# Substitutions in a minibinder against a Robiginitalea IPExxxVDY family protein

## The target surface

The binder covers a patch of an IPExxxVDY family protein from Robiginitalea where a short helix near the N-terminus, the C-terminal tail and nearby strands and loops come together. The patch mixes aliphatic and aromatic side chains with acidic ones. The binder is an 84-residue miniprotein with three helices.

Target sequence: MGATLNIWEDLLQDTTFGLFAIHSQLEDYALAYALNQACSIKLRRLREDLELDRQVNFPLFQYKDEANQREWTLVRNSGISTGAGPAAGLFPDEPSHRRHYLIPEKKEVDYFLKLDGEDGEQKLVARLLSVEKIITAYRLEASELKSKQNLIF

Starting binder sequence: GDDDDDDDEEEKEEYIRKIMELIYEIKIIMMKRAEKNPDDYEEAEELIEQMRMMLEFAKRTRRKEVLKKIIRKLLELLDILRSQ

Backbone model:
């Protein structure tokens, strides 16, 4: 019984994908554009955001590379609450929303880049680091994250 | 291209329906066990939440091999539960 009650974790262990952390002050659309040039891909914003708890949205940029059987997904680690308090918008220079993290144990990470499918990323970290406005980038092991269930994007 | 994409979407929908069927059967078994022994209620809730996560993942994935993996794991679980 106990072993079968971990079917979600077993699925994650059986599912092969790459996960990369990116530290950058670029806005999500600017980062997507830079990645498109550096990696020769075509990330574009999906019509629907990743939504947590009905009130937190994470914009998704995605590229399905059918020729190489890969899918690229870029997502910001911090999300903006849509249920702002009464002072929302009164002070344009001040945040009026609560910040939430997709992976709270990695608050220092600005963006995650997920690769589903065939894996060629030995050079990917080097390509990421070639982007001037990327401060640093590195591979993460999703199975070591406490918030691994939030990696479903 | 487009014809192949349409076939993939229909096949994905068939896999999603199969996943929902398997989840339903497992839920029935777990709820019956919890009726007989309330100590099993926590296990039933945990499993139901795991299956919810798997279904949400199945609906978002574009990979048929992931859908097949989910089906295999649900079938394996169902076999185990039926043997108890």
């Amino acid at each position: 019984m106990g072993a079968t009650l971990n079917i979600w974790e077993d699925l994650l262990q059986d599912t092969t994908f790459g996960l990369f952390a990116i530290h950058s002050q670029l806005e999500d659309y600017a980062l997507a554009y830079a990645l498109n040039q550096a990696c020769s891909i075509k990330l574009r914003r999906l019509r629907e955001d990743l939504e947590l708890d009905r009130q937190v949205n994470f914009p998704l940029f995605q590229y399905k590379d059918e020729a190489n059987q890969r899918e690229w997904t870029l997502v910001r680690n911090s999300g903006i609450s849509t249920g702002a308090g009464p002072a929302a918008g009164l002070f344009p220079d001040e945040p009026s929303h609560r910040r939430h993290y997709l992976i709270p144990e990695k608050k220092e990470v600005d963006y995650f880049l997920k690769l589903d499918g065939e894996d060629g990323e030995q050079k990917l970290v080097a390509r990421l680091l070639s982007v001037e406005k990327i401060i640093t980038a590195y591979r993460l092991e999703a199975s070591e994250l406490k918030s691994k269930q939030n990696l479903i994007f | 291209g487009d014809d192949d994409d349409d076939d993939d979407e229909e096949e994905k929908e068939e896999y999603i329906r199969k996943i929902m069927e398997l989840i339903y059967e497992i839920k029935i078994i777990m709820m019956k066990r919890a009726e007989k022994n309330p100590d099993d209620y926590e296990e039933a809730e945990e499993l139901i939440e795991q299956m919810r996560m798997m279904l949400e993942f199945a609906k978002r994935t574009r990979r048929k091999e992931v859908l097949k993996k989910i089906i295999r794991k649900l079938l394996e679980l169902l076999d185990i539960l039926r043997s108890q």

All structures and effects described here come from computation, and none from experiment. Substitutions are always in the binder, and each variant is compared with the parent sequence, meaning the best design up to that point. The starting design has no reliably placed binding mode.

## Helix 2 and its surroundings

Carrying M54A+R60M, the design is probably a weaker binder than the parent sequence. Both positions lie in helix 2, which loses a long nonpolar side chain at one and a positive charge at the other. Neither parent nor variant docks reliably, so no particular contact explains the result.

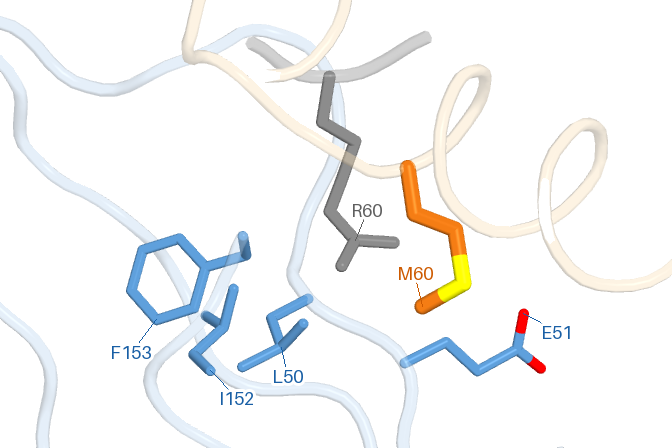
R60M near target L50, E51, I152 and F153, with the old side chain in gray, the new one in orange and target residues in blue. Each close-up shows one of several predicted models, with close polar atoms joined by dashes; some don't hold up in repeat predictions, and the text doesn't count them.

Q50W produces looser predicted binding than the parent sequence. A bulky indole replaces a flexible amide in helix 2 that can both donate and accept hydrogen bonds. The binder's placement stays uncertain, so the roles of size and polarity cannot be separated.

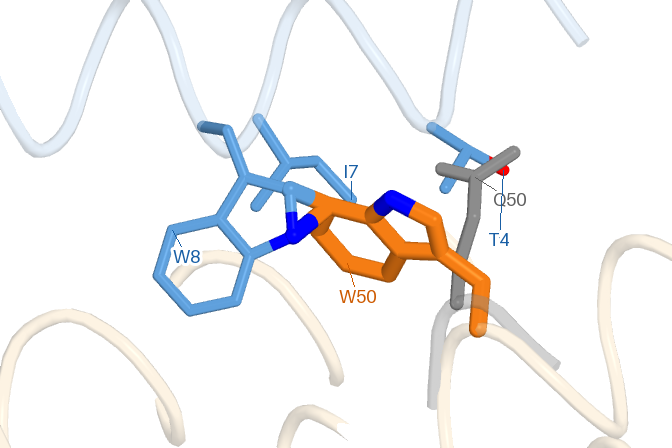
Q50W with target T4, I7 and W8, the old binder overlaid on the new pose.

The M54A variant's computed affinity for the target decreases. This substitution is therefore unfavorable even without R60M. Alanine suits a helix but offers little surface for packing, a plausible cost that the unresolved binding mode cannot confirm.

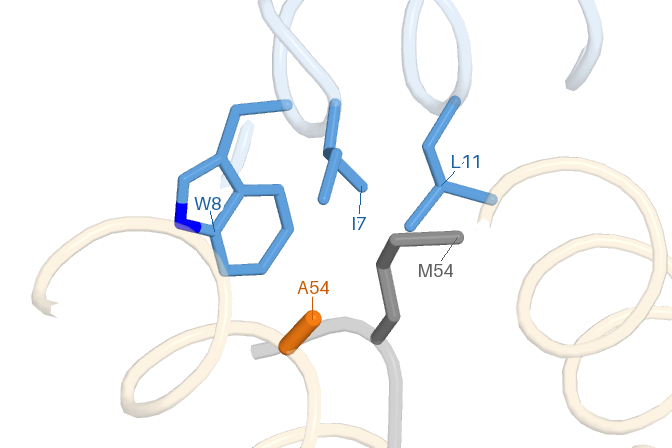
M54A beside target I7, W8 and L11.

When Q50L+K73H is introduced, predicted affinity falls. The pair removes an amide from helix 2 and exchanges a lysine in helix 3 for a shorter, mostly neutral ring. There is again no dependable model of the contacts.

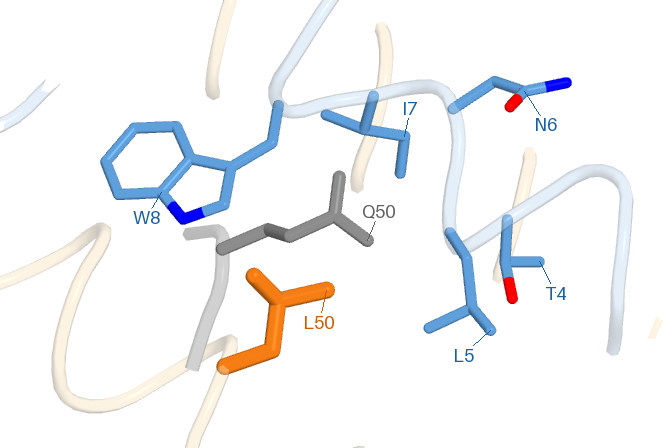
Q50L, from the Q50L+K73H variant, with target residues T4 to W8.

With Q50L alone, the design probably binds more weakly than the parent sequence, and its placement remains unsettled. Leucine and tryptophan differ greatly in size yet both fall short here, which suggests that the glutamine amide has some value.

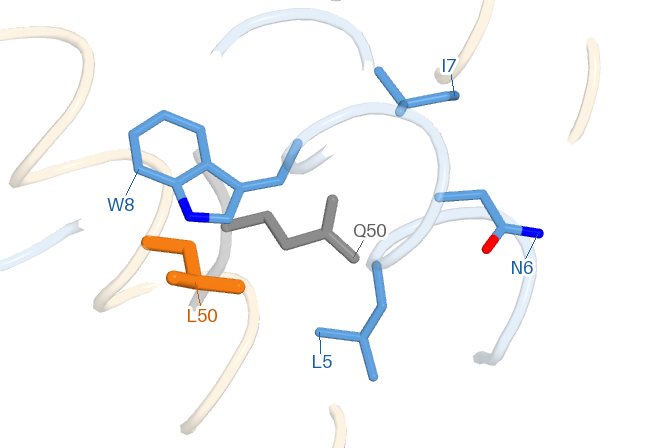
The single substitution Q50L beside target L5, N6, I7 and W8.

R63D+I80P gives looser modelled binding than the parent sequence. It reverses a charge in the loop between helices 2 and 3 and puts a helix-breaking proline into helix 3. Either could be responsible, and no trustworthy pose is available to distinguish them.

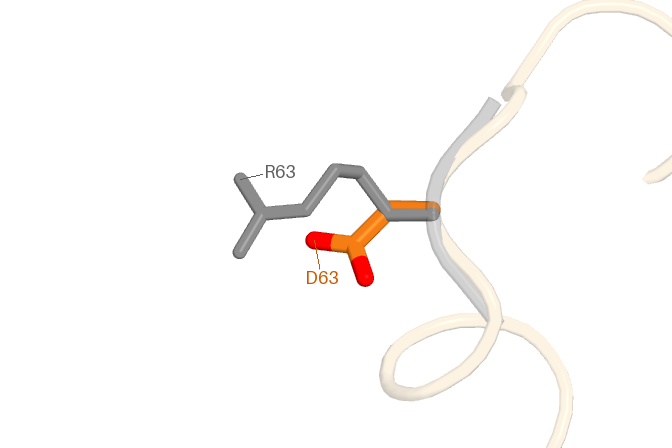
R63D with the old binder overlaid on the new pose and no target residue near enough to draw.

The predicted affinity of the K18E+M53K variant increases. A defined binding mode now appears, in which binder K53, in helix 2, lies against target W8. The methylene chain of lysine can cover an indole ring while leaving its charge in water. Binder E18, in helix 1, makes no persistent contact with the target, but it could act through the fold or overall charge, so the gain belongs to the pair. Both substitutions enter the parent sequence.

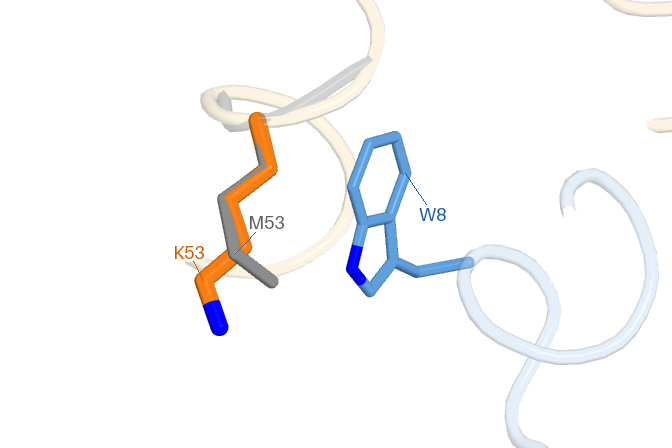
M53K next to target W8, the old binder overlaid on the new pose.

## The connecting loop and the face toward target W8

When T61V is introduced, computed affinity rises sharply. In the loop after helix 2, the threonine only grazes target F153, and the valine makes similarly light contact with target I152 and F153. The clearer changes are in helix 3, where binder V66 now packs against target I152 and binder K69 against target L11. Exchanging a hydroxyl for a methyl keeps the branched shape while making it nonpolar, which may help the loop and helix 3 settle against the hydrophobic tail. T61V is carried forward.

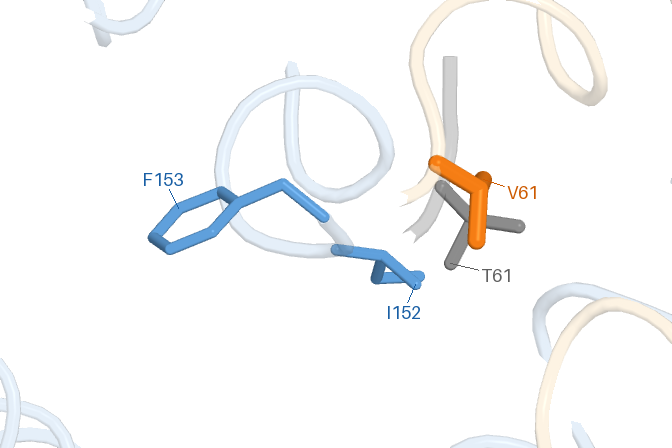
T61V near target I152 and F153.

Carrying Q50H+E56R, the design is probably a much weaker binder than the parent sequence. Binder Q50 hydrogen-bonds to the backbone of target L5, I7 and W8 and packs against target N6 and I7, whereas histidine only rests on target W8. Binder K73 also loses its contact with target L11. Position 56, also in helix 2, has no lasting target contact as either glutamate or arginine. The lost hydrogen bonds are the likelier cause, consistent with the other replacements of Q50, although the charge reversal may contribute. The parent sequence is kept.

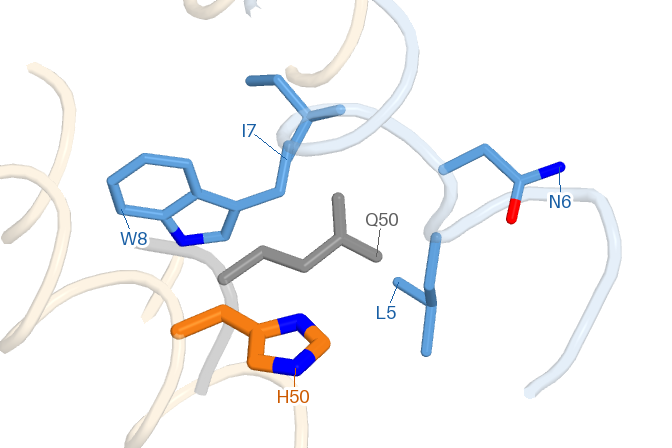
Q50H beside target L5, N6, I7 and W8.

E56M+F57D produces far looser predicted binding, and the complex loses its defined pose. In the parent sequence, binder F57 reaches from helix 2 to target W8, L11, Q149 and I152, spanning the N-terminal helix and the C-terminal tail. Aspartate would put a small, charged group into this largely nonpolar site. That probably matters more than the change at E56, which does not engage the target, but the two are not tested apart.

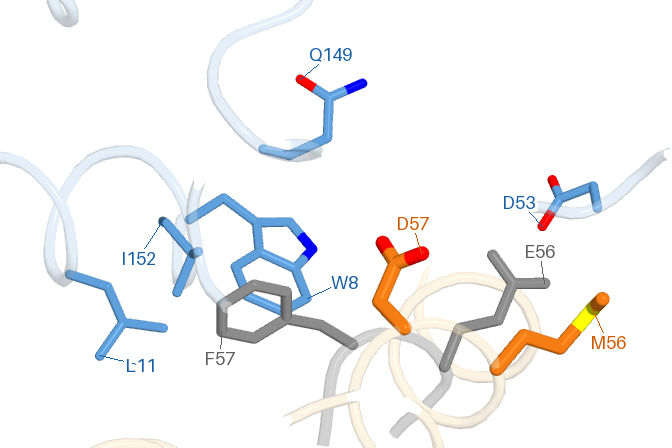
F57D and E56M with target W8, L11, D53, Q149 and I152.

## Helix 3, the helix 2 face and outlying positions

The G1S variant's predicted affinity is essentially maintained. Neither glycine nor serine at the binder's N-terminus contacts the target consistently, so little change is expected. The parent sequence keeps its glycine.

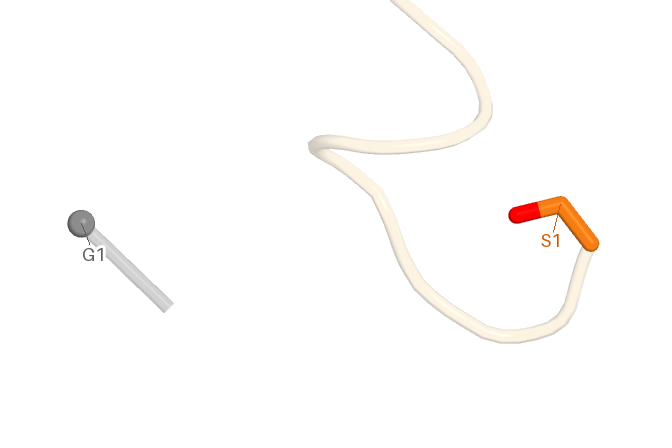
G1S with the old binder overlaid on the new pose and no target residue within drawing range.

When L77W is introduced, predicted affinity falls steeply. Binder L77, in helix 3, packs against target I7. The tryptophan reaches target L5, N6, I7 and D10 and hydrogen-bonds to D10, while binder V61 comes to rest more firmly on target F153. These added contacts do not explain the loss. The large ring may disturb the seating of the helices, and a wider footprint evidently need not mean a better fit.

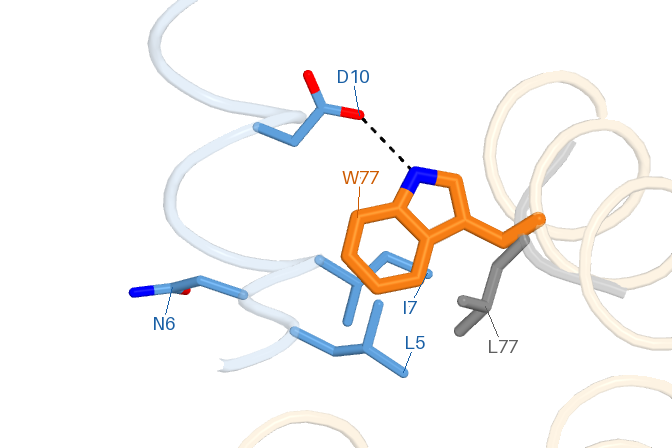
L77W with target L5, N6, I7 and D10, the old binder overlaid on the new pose.

Carrying I26N+R63K, the design is probably a stronger binder than the parent sequence. In the loop, binder R63 packs against target D116 and forms a salt bridge with it. Lysine keeps that bridge, adds one to target E71 and lies against target F153, so its slimmer end may fit better between the acids. Binder L47 also gains packing on target L5. Position 26, in helix 1, stays out of steady contact with the target, though an indirect effect of I26N cannot be excluded. Both substitutions are carried forward.

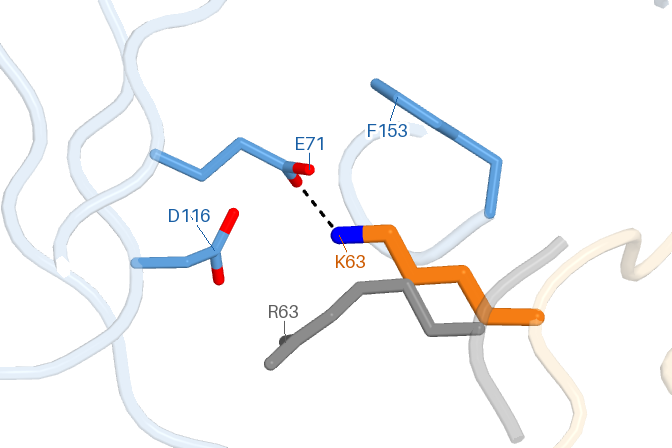
R63K among target E71, D116 and F153.

K73R gives looser computed binding than the parent sequence. From helix 3, binder K73 packs along target D10, L11 and D14 and forms salt bridges with both aspartates. Arginine retains only the packing on D10 and the bridge to D14. Because the charge is unchanged, the loss probably reflects shape, with the broad guanidinium group less able to serve both acids. Lysine is retained.

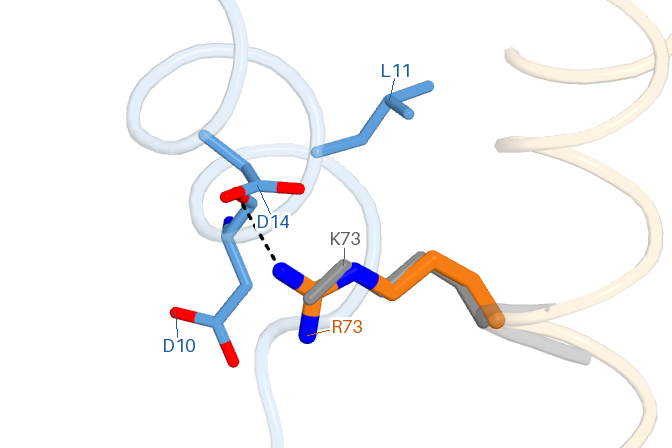
K73R beside target D10, L11 and D14.

The predicted affinity of the K53I+F57G variant decreases greatly, and the binder can no longer be placed with confidence. Both parent residues cover target W8, and F57 also meets target L11, Q149 and I152. Glycine removes the ring entirely and tends to destabilize helices, while isoleucine lacks the reach of lysine. The result resembles that of E56M+F57D, pointing to the loss of phenylalanine without isolating it.

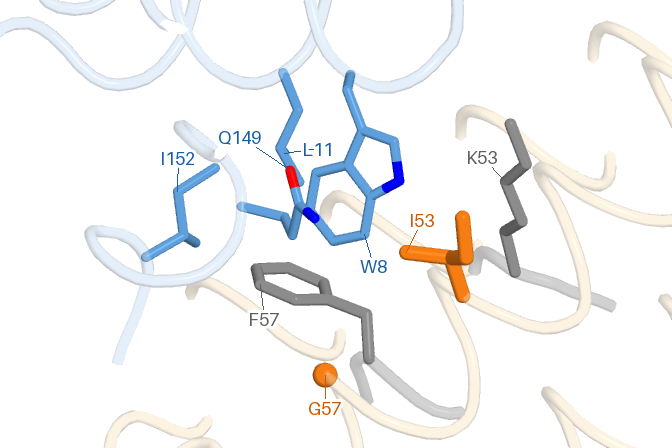
F57G and K53I with target W8, L11, Q149 and I152.

When D6E+D79A is introduced, predicted affinity holds about level. These positions, in helices 1 and 3 respectively, have no sustained target contact before or after substitution. Lengthening one acid and removing the other appears to be tolerated, and the parent sequence is unchanged.

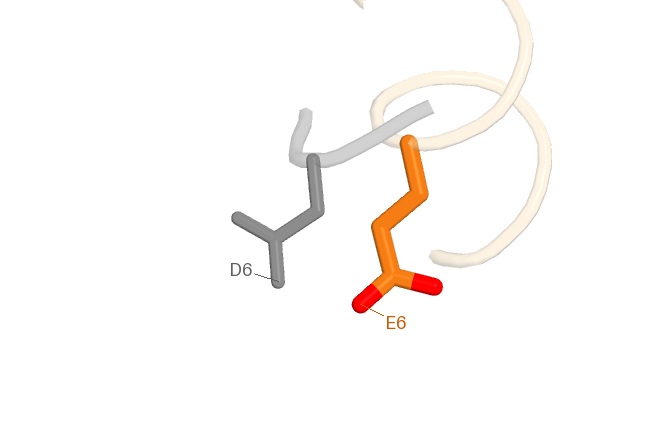
D6E, with no target residue close enough to be shown.

Carrying E43L+K69Y, the design probably binds far more weakly than the parent sequence. Binder E43, in helix 2, just brushes target L5, a contact that leucine does not sustain. Binder K69, in helix 3, hydrogen-bonds to the backbone of target D14. The tyrosine also hydrogen-bonds to D14 and packs against it and target L11, but binder K73 loses its hold on L11. The ring may crowd K73, and it removes a positive charge beside an acidic patch, although E43L may share responsibility. Neither substitution is kept.

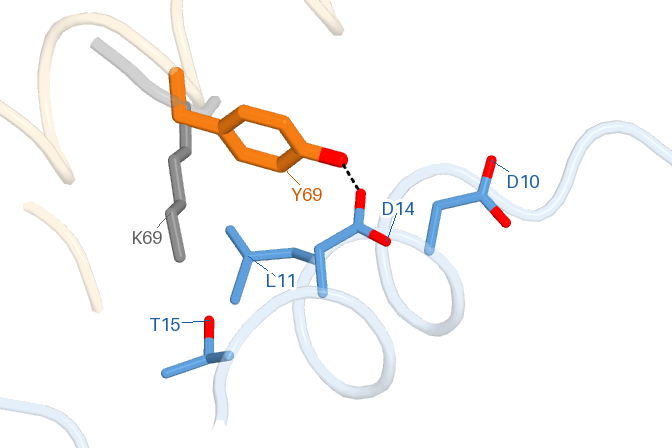
K69Y near target D10, L11, D14 and T15.

## The assembled interface

The best design carries K18E+I26N+M53K+T61V+R63K. It has a confidently modelled interface and is predicted to bind far better than the starting design.

Final binder sequence: GDDDDDDDEEEKEEYIREIMELIYENKIIMMKRAEKNPDDYEEAEELIEQMRKMLEFAKRVRKKEVLKKIIRKLLELLDILRSQ

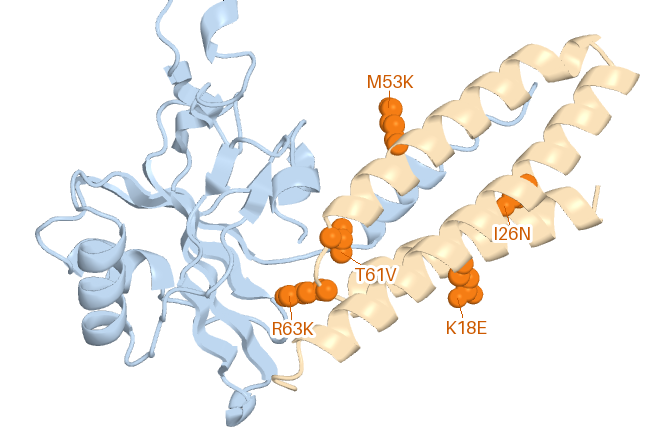
The final complex, with the target in pale blue, the binder in pale orange and side chains that differ from the start as orange spheres.

The predictions favor nonpolar cover for target I7, W8, L11 and I152. Binder F57 supplies a central aromatic ring, supported by M54 on target I7 and W8 and the chain of K53 on W8. Binder L47, V66, I70 and L77 add aliphatic packing on target L5, I152, L11 and I7, respectively. At position 61 in the loop, valine is strongly preferred to threonine.

Around this core, the models favor polar side chains of suitable reach. Binder Q50 hydrogen-bonds to the backbone of target L5 and I7, R60 to target Q149 and N150, R62 to the backbone of target E48 and D49, and K69 to that of target D14. The target's acids pair with lysines, binder K73 with D10 and D14 and binder K63 with E71 and D116. Binder E76 remains close to the like charge of target D10, but no variant tests whether this is costly.

The predictions argue against replacing the Q50 amide, shrinking M54 to alanine, putting tryptophan at 77 or using arginine at 73. On the evidence of paired substitutions, they also disfavor giving up the ring at 57 or introducing tyrosine at 69.